Side-chain swaps in a minibinder against an ArsR family regulator

A methionine lay amid the helical binding site on the target, an ArsR family transcriptional regulator from Hyphomonadaceae. The site also held other nonpolar side chains, several arginines and a cysteine-rich stretch.

Target sequence: MNDEIASSAFAALGHPNRIRVLRMLVRAGPDGLTVTSLRERLGVPATTFAHHLKALAEAKLVIQDKRGRELYSTANYPLIRDLASFLMVECCVDSACPPQIMETEKNLS

Starting minibinder, 71 residues: SMSEAQRIAEEISRLLEALETAPPEARRRYRRRLRELIARIRSSPRLRRAFESSGAGEIAILLVEFLLESS

Predicted structure:
């Protein structure tokens, strides 16, 4: 995963409605939800919903696929997992060996 | 030497990778372990600070929690 892909994904999550959409799809699991069902649950105007779904799909956080006559949206679990791993690998590396603090008192609990 | 936070982060990374190919029984076990590790981080002020001080650690934890919200 490169920084440009990660930056695009995090930018798409910078809106409350887009976070709500992704959360609904994650909770729905691998079967996903139809566009109609997702819009009804979000409860915003159709043009607002279309804008949010398009932004998530362009960032690849949502994958859309046609099943028969219906269009389904699913969370891109691989991308979400890769974002989590991308950040987790960097976690705590620099703090693994913190400087020694000789005169620390533990008067509070 | 690795800190407890770093060991937890590495275990989370291994579990996330293992979920990709896991059959249903293993997937349930790995998701349960991930929940335990997240709870361990959330319940320990020291571990919370370690992940928060990295800047990216808190976001990574939130993404793992998103992944675990599937029904």
């Amino acid at each position: 995963m490169n920084d440009e892909i990660a930056s695009s994904a995090f930018a798409a999550l910078g809106h409350p409605n887009r976070i709500r959409v992704l959360r609904m799809l994650v909770r729905a699991g691998p079967d996903g939800l139809t566009v109609t069902s997702l819009r009804e649950r979000l409860g915003v105007p159709a043009t607002t919903f279309a804008h949010h779904l398009k932004a998530l799909a362009e960032a690849k956080l949502v994958i859309q696929d046609k099943r028969g006559r219906e269009l389904y949206s699913t969370a891109n679990y691989p991308l979400i997992r890769d974002l989590a791993s991308f950040l987790m690998v960097e976690c705590c590396v620099d703090s693994a060996c913190p400087p020694q603090i000789m005169e620390t008192e533990k008067n509070l609990s | 030497s690795m800190s407890e936070a770093q060991r937890i982060a590495e275990e989370i990374s291994r579990l996330l990778e293992a979920l990709e190919t896991a059959p249903p029984e293993a997937r349930r076990r790995y998701r349960r372990r991930l929940r335990e590790l997240i709870a361990r981080i959330r319940s320990s002020p020291r571990l919370r600070r370690a992940f928060e001080s990295s800047g990216a650690g808190e976001i990574a934890i939130l993404l793992v929690e998103f992944l675990l919200e599937s029904s």

All structures and changes in binding described here were predicted by computation, and none was measured. Each candidate was compared with the parent sequence, meaning the best design up to that point. Swapped residues always belonged to the binder.

1. The first candidate combined Gln6→Phe, Ser13→Ala, Glu17→Gln and Glu20→Lys in helix 1. Gln6 had grazed target Cys92 and Ala96, Ser13 had grazed target Met88 and Val89, Glu17 had lacked a steady partner, and Glu20 had rested on target Arg81. The change seemed to help predicted binding, and this became the parent sequence. Phe6 lay against target Cys92, Val93 and Ala96, while Lys20 stayed on Arg81 and formed a salt bridge with target Asp82. Either could have contributed, but this comparison isolated no single swap.

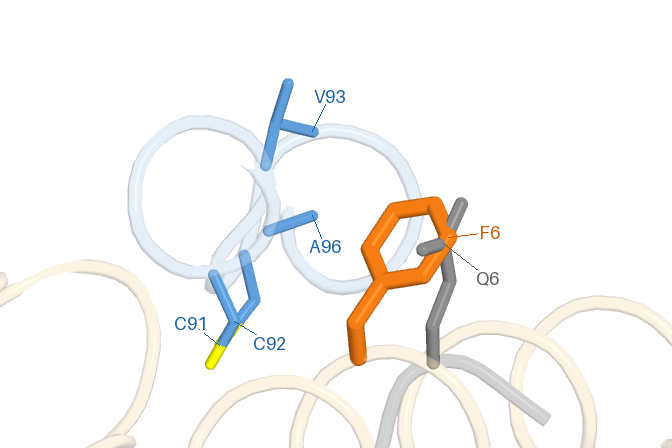
Gln6→Phe beside target Cys92, Val93 and Ala96, with the old side chain gray, the new one orange and target residues blue. The close-ups each come from a single predicted structure, whose polar contacts are dashed; the text follows the consensus of the predictions, so the two can differ.

2. Leu63→Lys replaced a helix 4 leucine that had nestled against target Ile80, Leu83 and Ala84. The variant was predicted to leave the binder far less able to bind. No reliable pose emerged, probably because burying a charged amine among nonpolar side chains is costly.

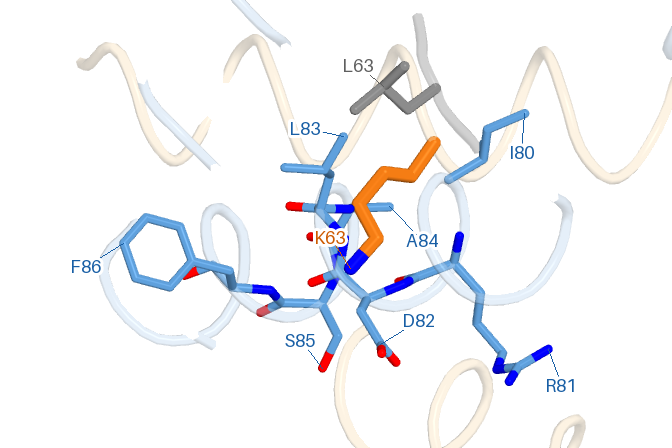
Leu63→Lys laid onto the earlier pose, near target Ile80, Leu83 and Ala84.

3. Ala9→Arg lengthened a helix 1 residue that had lightly touched target Met88 and Cys91. Carrying it, the binder was expected to bind worse than the parent sequence. Its placement became uncertain, which suggested little room there for a long, charged side chain.

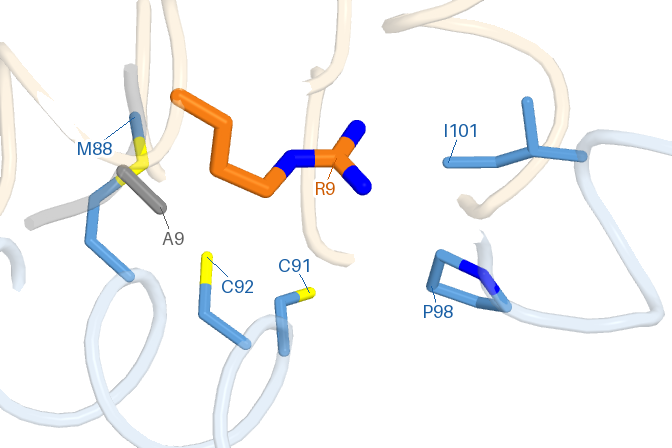
Ala9→Arg with target Met88, Cys91 and Cys92.

4. Ala5→Thr and Ala9→Glu in helix 1 came with Ala56→Ser in helix 4 and Ser70→His in the terminal loop. On the target, Ala5 had brushed Cys92, Ala9 had brushed Met88 and Cys91, Ala56 had brushed Leu87, and Ser70 had leaned on Tyr77. The set made for a far worse binder in the prediction. It could not be placed with confidence. Polar groups facing nonpolar surface may have been responsible, though the swaps could not be separated.

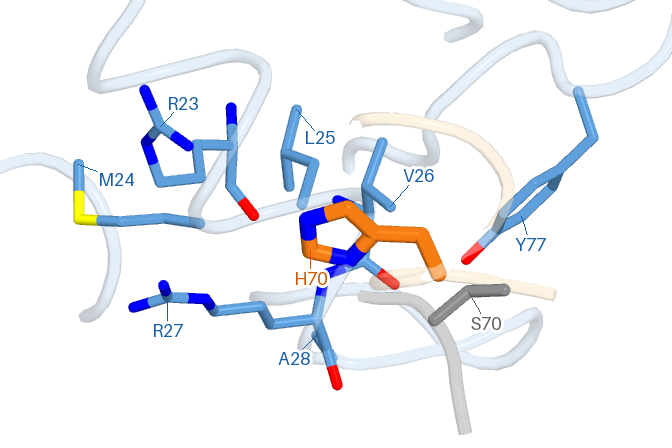
Ser70→His laid onto the earlier pose, near target Val26, Arg27 and Tyr77.

5. Phe6→Arg replaced the helix 1 ring that had covered target Cys92, Val93 and Ala96. The bottom line was greatly improved predicted binding, and the swap was carried forward. Arg6 kept only Cys92, while binder Leu63 gained a contact with target Leu13. Arginine may have suited a partly exposed position and let helix 4 seat better, but the local contacts did not explain so large a gain.

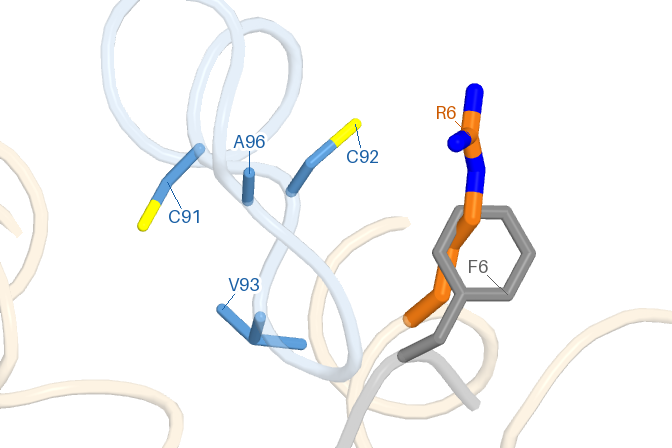
Phe6→Arg with target Cys92, Val93 and Ala96.

6. Leu62→Glu put an acid where a helix 4 leucine had met target Ile19. The binder ended up binding far worse in the model. Glu62 found no lasting partner, and binder Leu63 lost target Leu13 and Ile80. The carboxylate probably preferred water, loosening the neighboring nonpolar contacts.

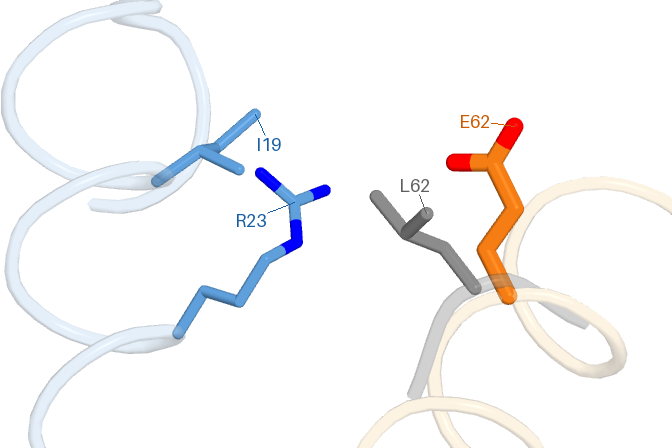
Leu62→Glu with target Ile19 and Arg23.

7. Ala13→Ser restored the original helix 1 residue, where alanine had made a backbone hydrogen bond to target Ser85. The change seemed to hurt predicted binding badly. Ser13 only skimmed target Ser85, Met88 and Val89, and binder Leu63 lost target Leu13. This supported the alanine from the first candidate, perhaps because alanine stabilizes a helix better and needs no partner for a hydroxyl.

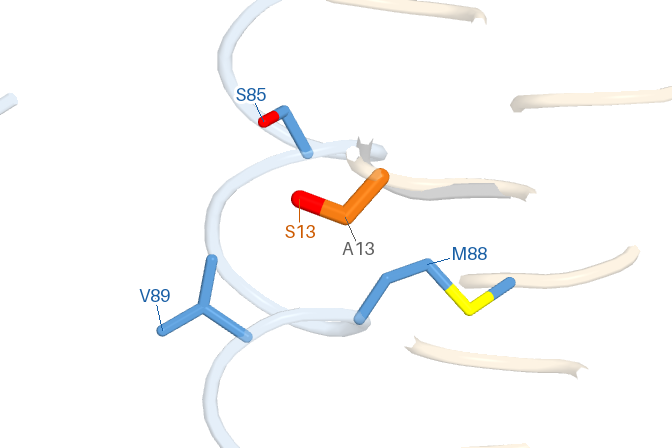
Ala13→Ser with target Ser85, Met88 and Val89, the old binder laid onto the new pose.

8. Ile12→Tyr and Leu16→Gln in helix 1 accompanied Leu67→Tyr in helix 4 and Ser70→Asn beyond it. On the target, Ile12 had contacted Met88; Leu16 had spanned Arg81, Ala84 and Ser85; Leu67 had met Ile80 and Arg81; and Ser70 had grazed Val26 and Tyr77. The variant was predicted to leave the binder much less able to bind. No dependable arrangement was found. Trading fitted aliphatic side chains for larger or more polar ones plausibly disturbed both helices' contacts.

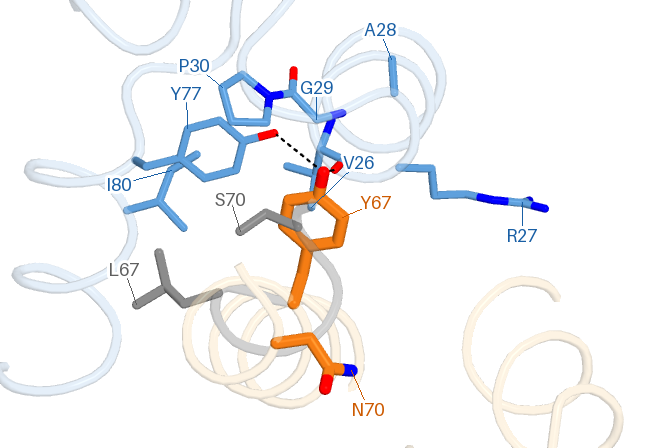
Leu67→Tyr and Ser70→Asn with target Val26, Tyr77 and Ile80.

9. Leu67→Glu changed only the helix 4 leucine that had lain against target Ile80 and Arg81. Carrying it, the binder was computed to bind far worse than the parent sequence. Glu67 formed a salt bridge with Arg81, but the pose shifted: binder Lys20 came off that arginine, and the binder's own Arg27 brought a like charge near it. The ion pair apparently could not replace the nonpolar contact.

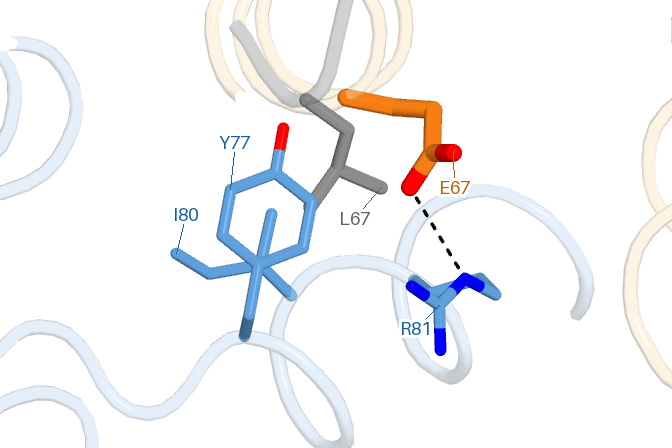
Leu67→Glu with target Tyr77, Ile80 and Arg81.

10. This candidate carried Ala13→Trp and Lys20→Gln in helix 1, Phe51→Met in helix 3 and Ala60→Tyr in helix 4. The old target partners had been Ser85 for Ala13, Arg81 and Asp82 for Lys20, Met88 for Phe51, and Leu87 and Met88 for Ala60. Against the target, the combination made for a much worse predicted binder. No pose was trustworthy. Large rings in place of alanines may have held the surfaces apart, although no swap was isolated.

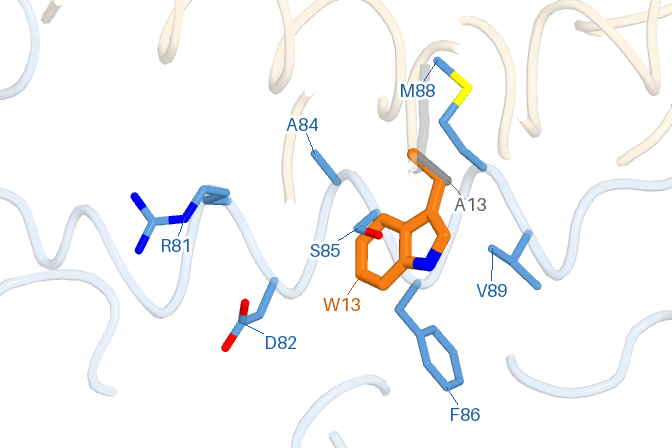
Ala13→Trp laid onto the earlier pose, near target Ser85, Met88 and Val89.

11. Ile12→Leu moved the branch point of a helix 1 side chain that had pressed on target Met88. The bottom line was much poorer computed binding. Leu12 still met Met88, binder Met2 gained target Cys92, and binder Arg6 hydrogen-bonded to the target backbone at Val89 and Cys91. However, binder Leu63 lost target Leu13, so the altered shape may have favored one part of the interface at another's expense.

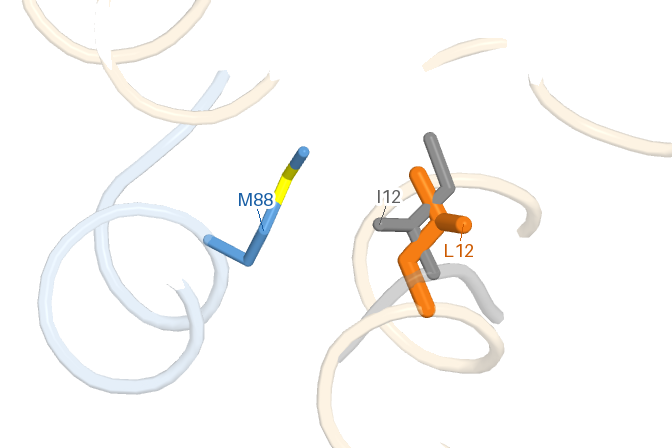
Ile12→Leu with target Met88.

12. Glu69→Leu removed a helix 4 acid that had formed a salt bridge with target Arg23. With this swap, the binder ended up with far weaker predicted binding. Leu69 settled on target Val26, the pose moved, and binder Leu63 left target Leu13. The charge pair had probably helped to position this end of the helix.

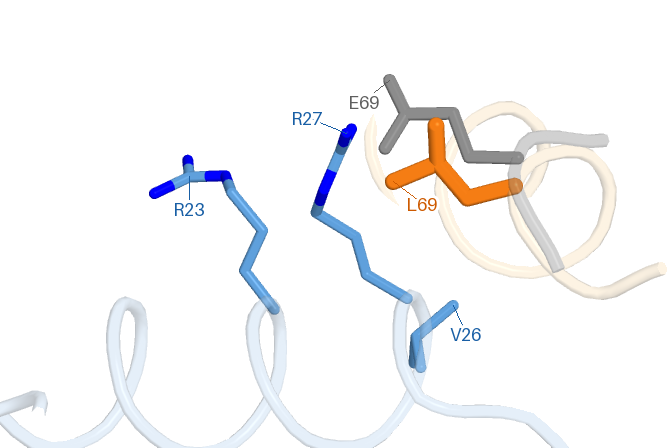
Glu69→Leu with target Arg23, Val26 and Arg27.

13. Ser3→Asp, Ala5→Ser and Lys20→Arg in helix 1 joined Ile59→Thr in helix 4. Ser3 and Ala5 had made no steady contact, Lys20 had engaged target Arg81 and Asp82, and Ile59 had touched target Phe10, Leu13 and Leu87. The change seemed to hurt modelled binding severely. Arg20 kept both partners, but in a shifted pose Thr59 and binder Leu63 lacked target Leu13, and binder Leu16 lost target Arg81. The smaller, polar threonine was a plausible but unproven cause.

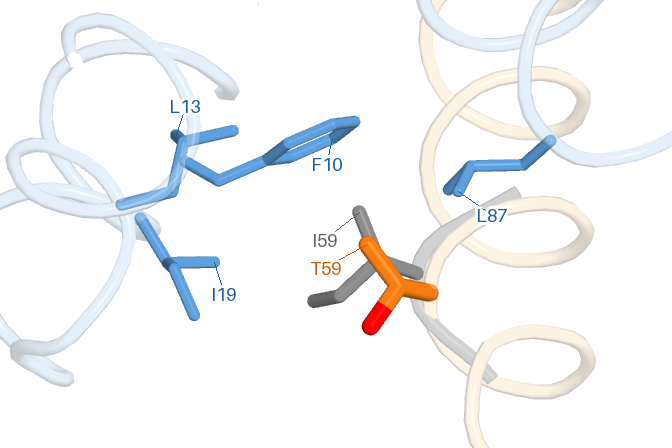
Ile59→Thr with target Phe10, Leu13 and Leu87.

14. Glu4→Tyr altered an early helix 1 residue that had had no regular target partner. The variant was expected to leave the binder far less able to bind. Tyr4 reached target Leu108, and binder Arg6 gained target Val93 and hydrogen bonds to the target backbone. The pose shifted and binder Leu63 lost target Leu13, suggesting that the peripheral contacts drew the binder out of its seat.

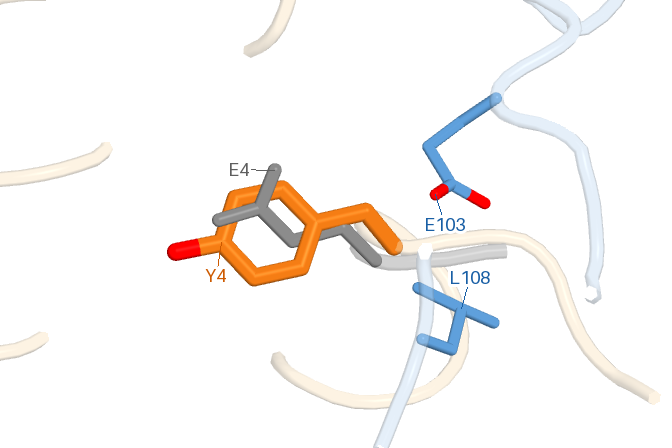
Glu4→Tyr with target Glu103 and Leu108.

15. Gln17→Glu restored the starting acid in helix 1, where glutamine had by now formed a hydrogen bond to target Ser85. Carrying it, the binder was predicted to bind far worse than the parent sequence. Glu17 held no steady contact, and binder Leu63 lost target Leu13, although binder Arg6 again gained contacts. The neutral amide may have been preferable because it can donate a hydrogen bond and would not repel target Asp82.

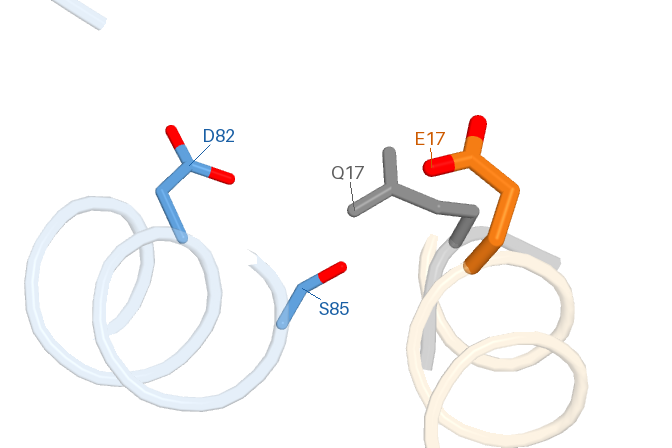
Gln17→Glu with target Asp82 and Ser85.

16. Phe66→Met replaced a helix 4 ring that had rested on target Ile19, Leu22, Arg23 and Val26. Against the target, it made for a better predicted binder, which became the parent sequence. Met66 touched the same residues, while binder Lys20 came close to the like charge of target Arg81. These contacts did not explain the gain, though a flexible thioether may have fitted the surface better than a rigid ring.

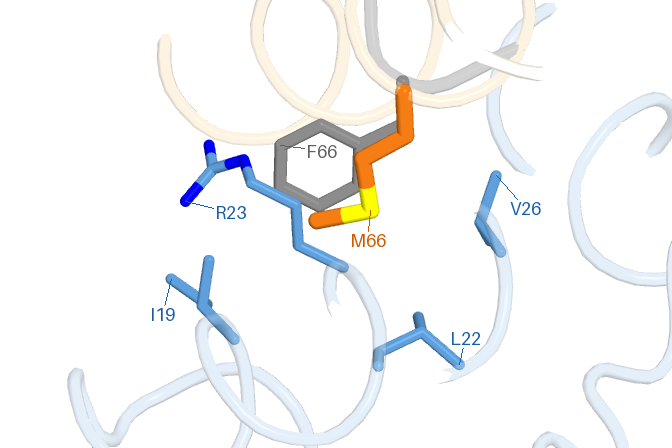
Phe66→Met with target Ile19, Leu22, Arg23 and Val26.

17. Val64→Pro fell in the middle of helix 4, where valine had only just reached target Ala84 and Met88. The bottom line was far poorer predicted binding. The complex had no well-defined pose. Proline lacks the backbone amide hydrogen that a helix needs, so it probably distorted helix 4.

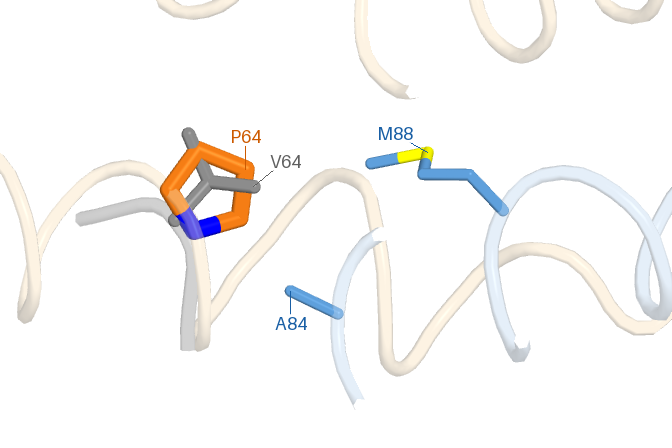
Val64→Pro laid onto the earlier pose, near target Ala84 and Met88.

18. Ala13→Ser and Leu16→Tyr in helix 1 came with Ala56→Leu and Gly57→Trp in helix 4. On the target, Ala13 had hydrogen-bonded to Ser85; Leu16 had covered Arg81, Ala84 and Ser85; and Ala56 had sat on Cys91, which Gly57 had grazed. The binder ended up binding far worse in the model. Ser13, Tyr16 and Trp57 all met target Met88 and Leu56 met target Leu87, but the pose moved, taking binder Ala9 off Met88 and binder Lys20 off target Arg81. The combined bulk may have forced a poorer fit.

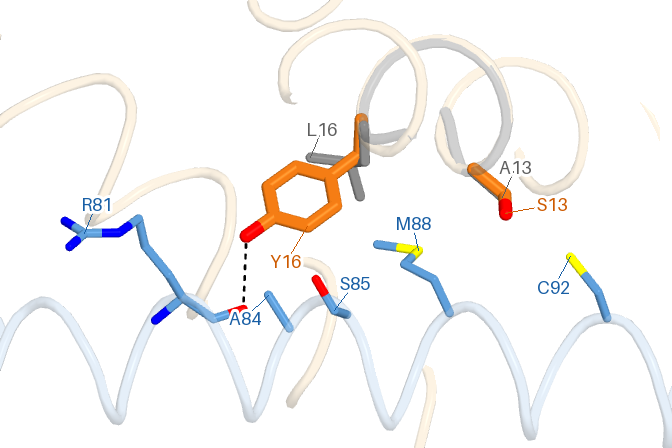
Leu16→Tyr and Ala13→Ser with target Arg81, Ser85 and Met88, the old binder laid onto the new pose.

19. Met2→Gln changed the start of helix 1, which had touched Ser95 in a target loop. The swap seemed to do essentially nothing to predicted binding, and the parent sequence stayed. Gln2 had no steady partner, suggesting that the edge contact had contributed little.

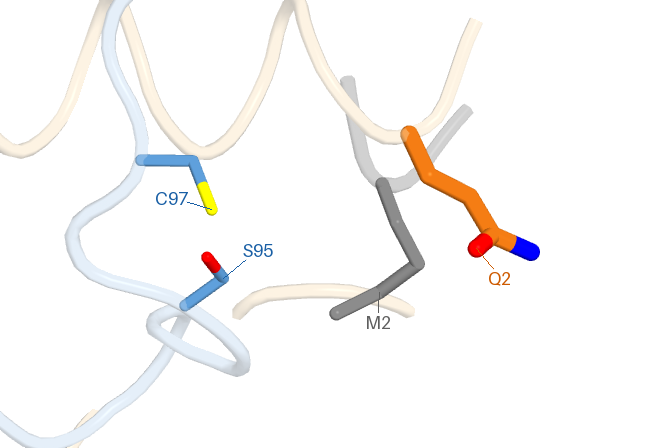
Met2→Gln with target Ser95 and Cys97.

The best design was candidate 16, predicted to bind far better than the start. It carried Gln6→Arg, Ser13→Ala, Glu17→Gln, Glu20→Lys and Phe66→Met.

Final sequence: SMSEARRIAEEIARLLQALKTAPPEARRRYRRRLRELIARIRSSPRLRRAFESSGAGEIAILLVEMLLESS

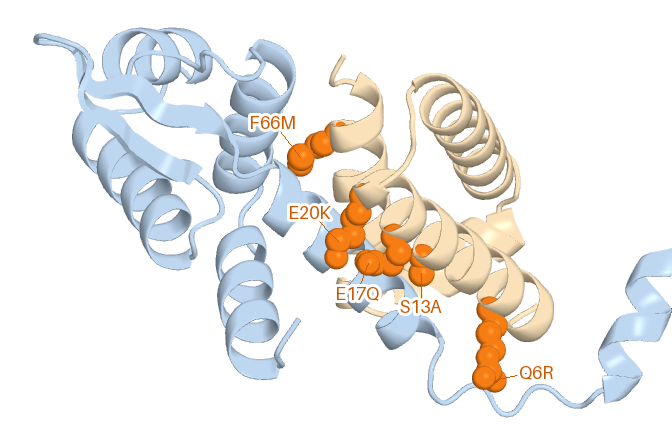
The final complex, with the target pale blue, the binder pale orange and side chains that differ from the start as orange spheres.

The predictions favored a nonpolar face on binder helix 4: Ile59, Leu62, Leu63 and Leu67 against target Phe10, Leu13, Ile19 and the helix from Ile80 to Leu87, with methionine preferred to phenylalanine at binder position 66. Contact between binder Leu63 and target Leu13 appeared with the largest gain and vanished in many poorer candidates. Around target Met88 and Ser85, the favored binder had small Ala9, Ala13 and Ala60, branched Ile12 and Leu16, and neutral Gln17. Its interface charges sat at the margins, with Arg6 by target Cys92, Lys20 by target Arg81, and Glu69 paired with target Arg23 and Arg27.

The predictions disfavored charges on the nonpolar face, proline within helix 4, and combinations that put bulky residues at small, close-fitting positions. Extra contacts brought no predicted benefit when they came with a shifted pose.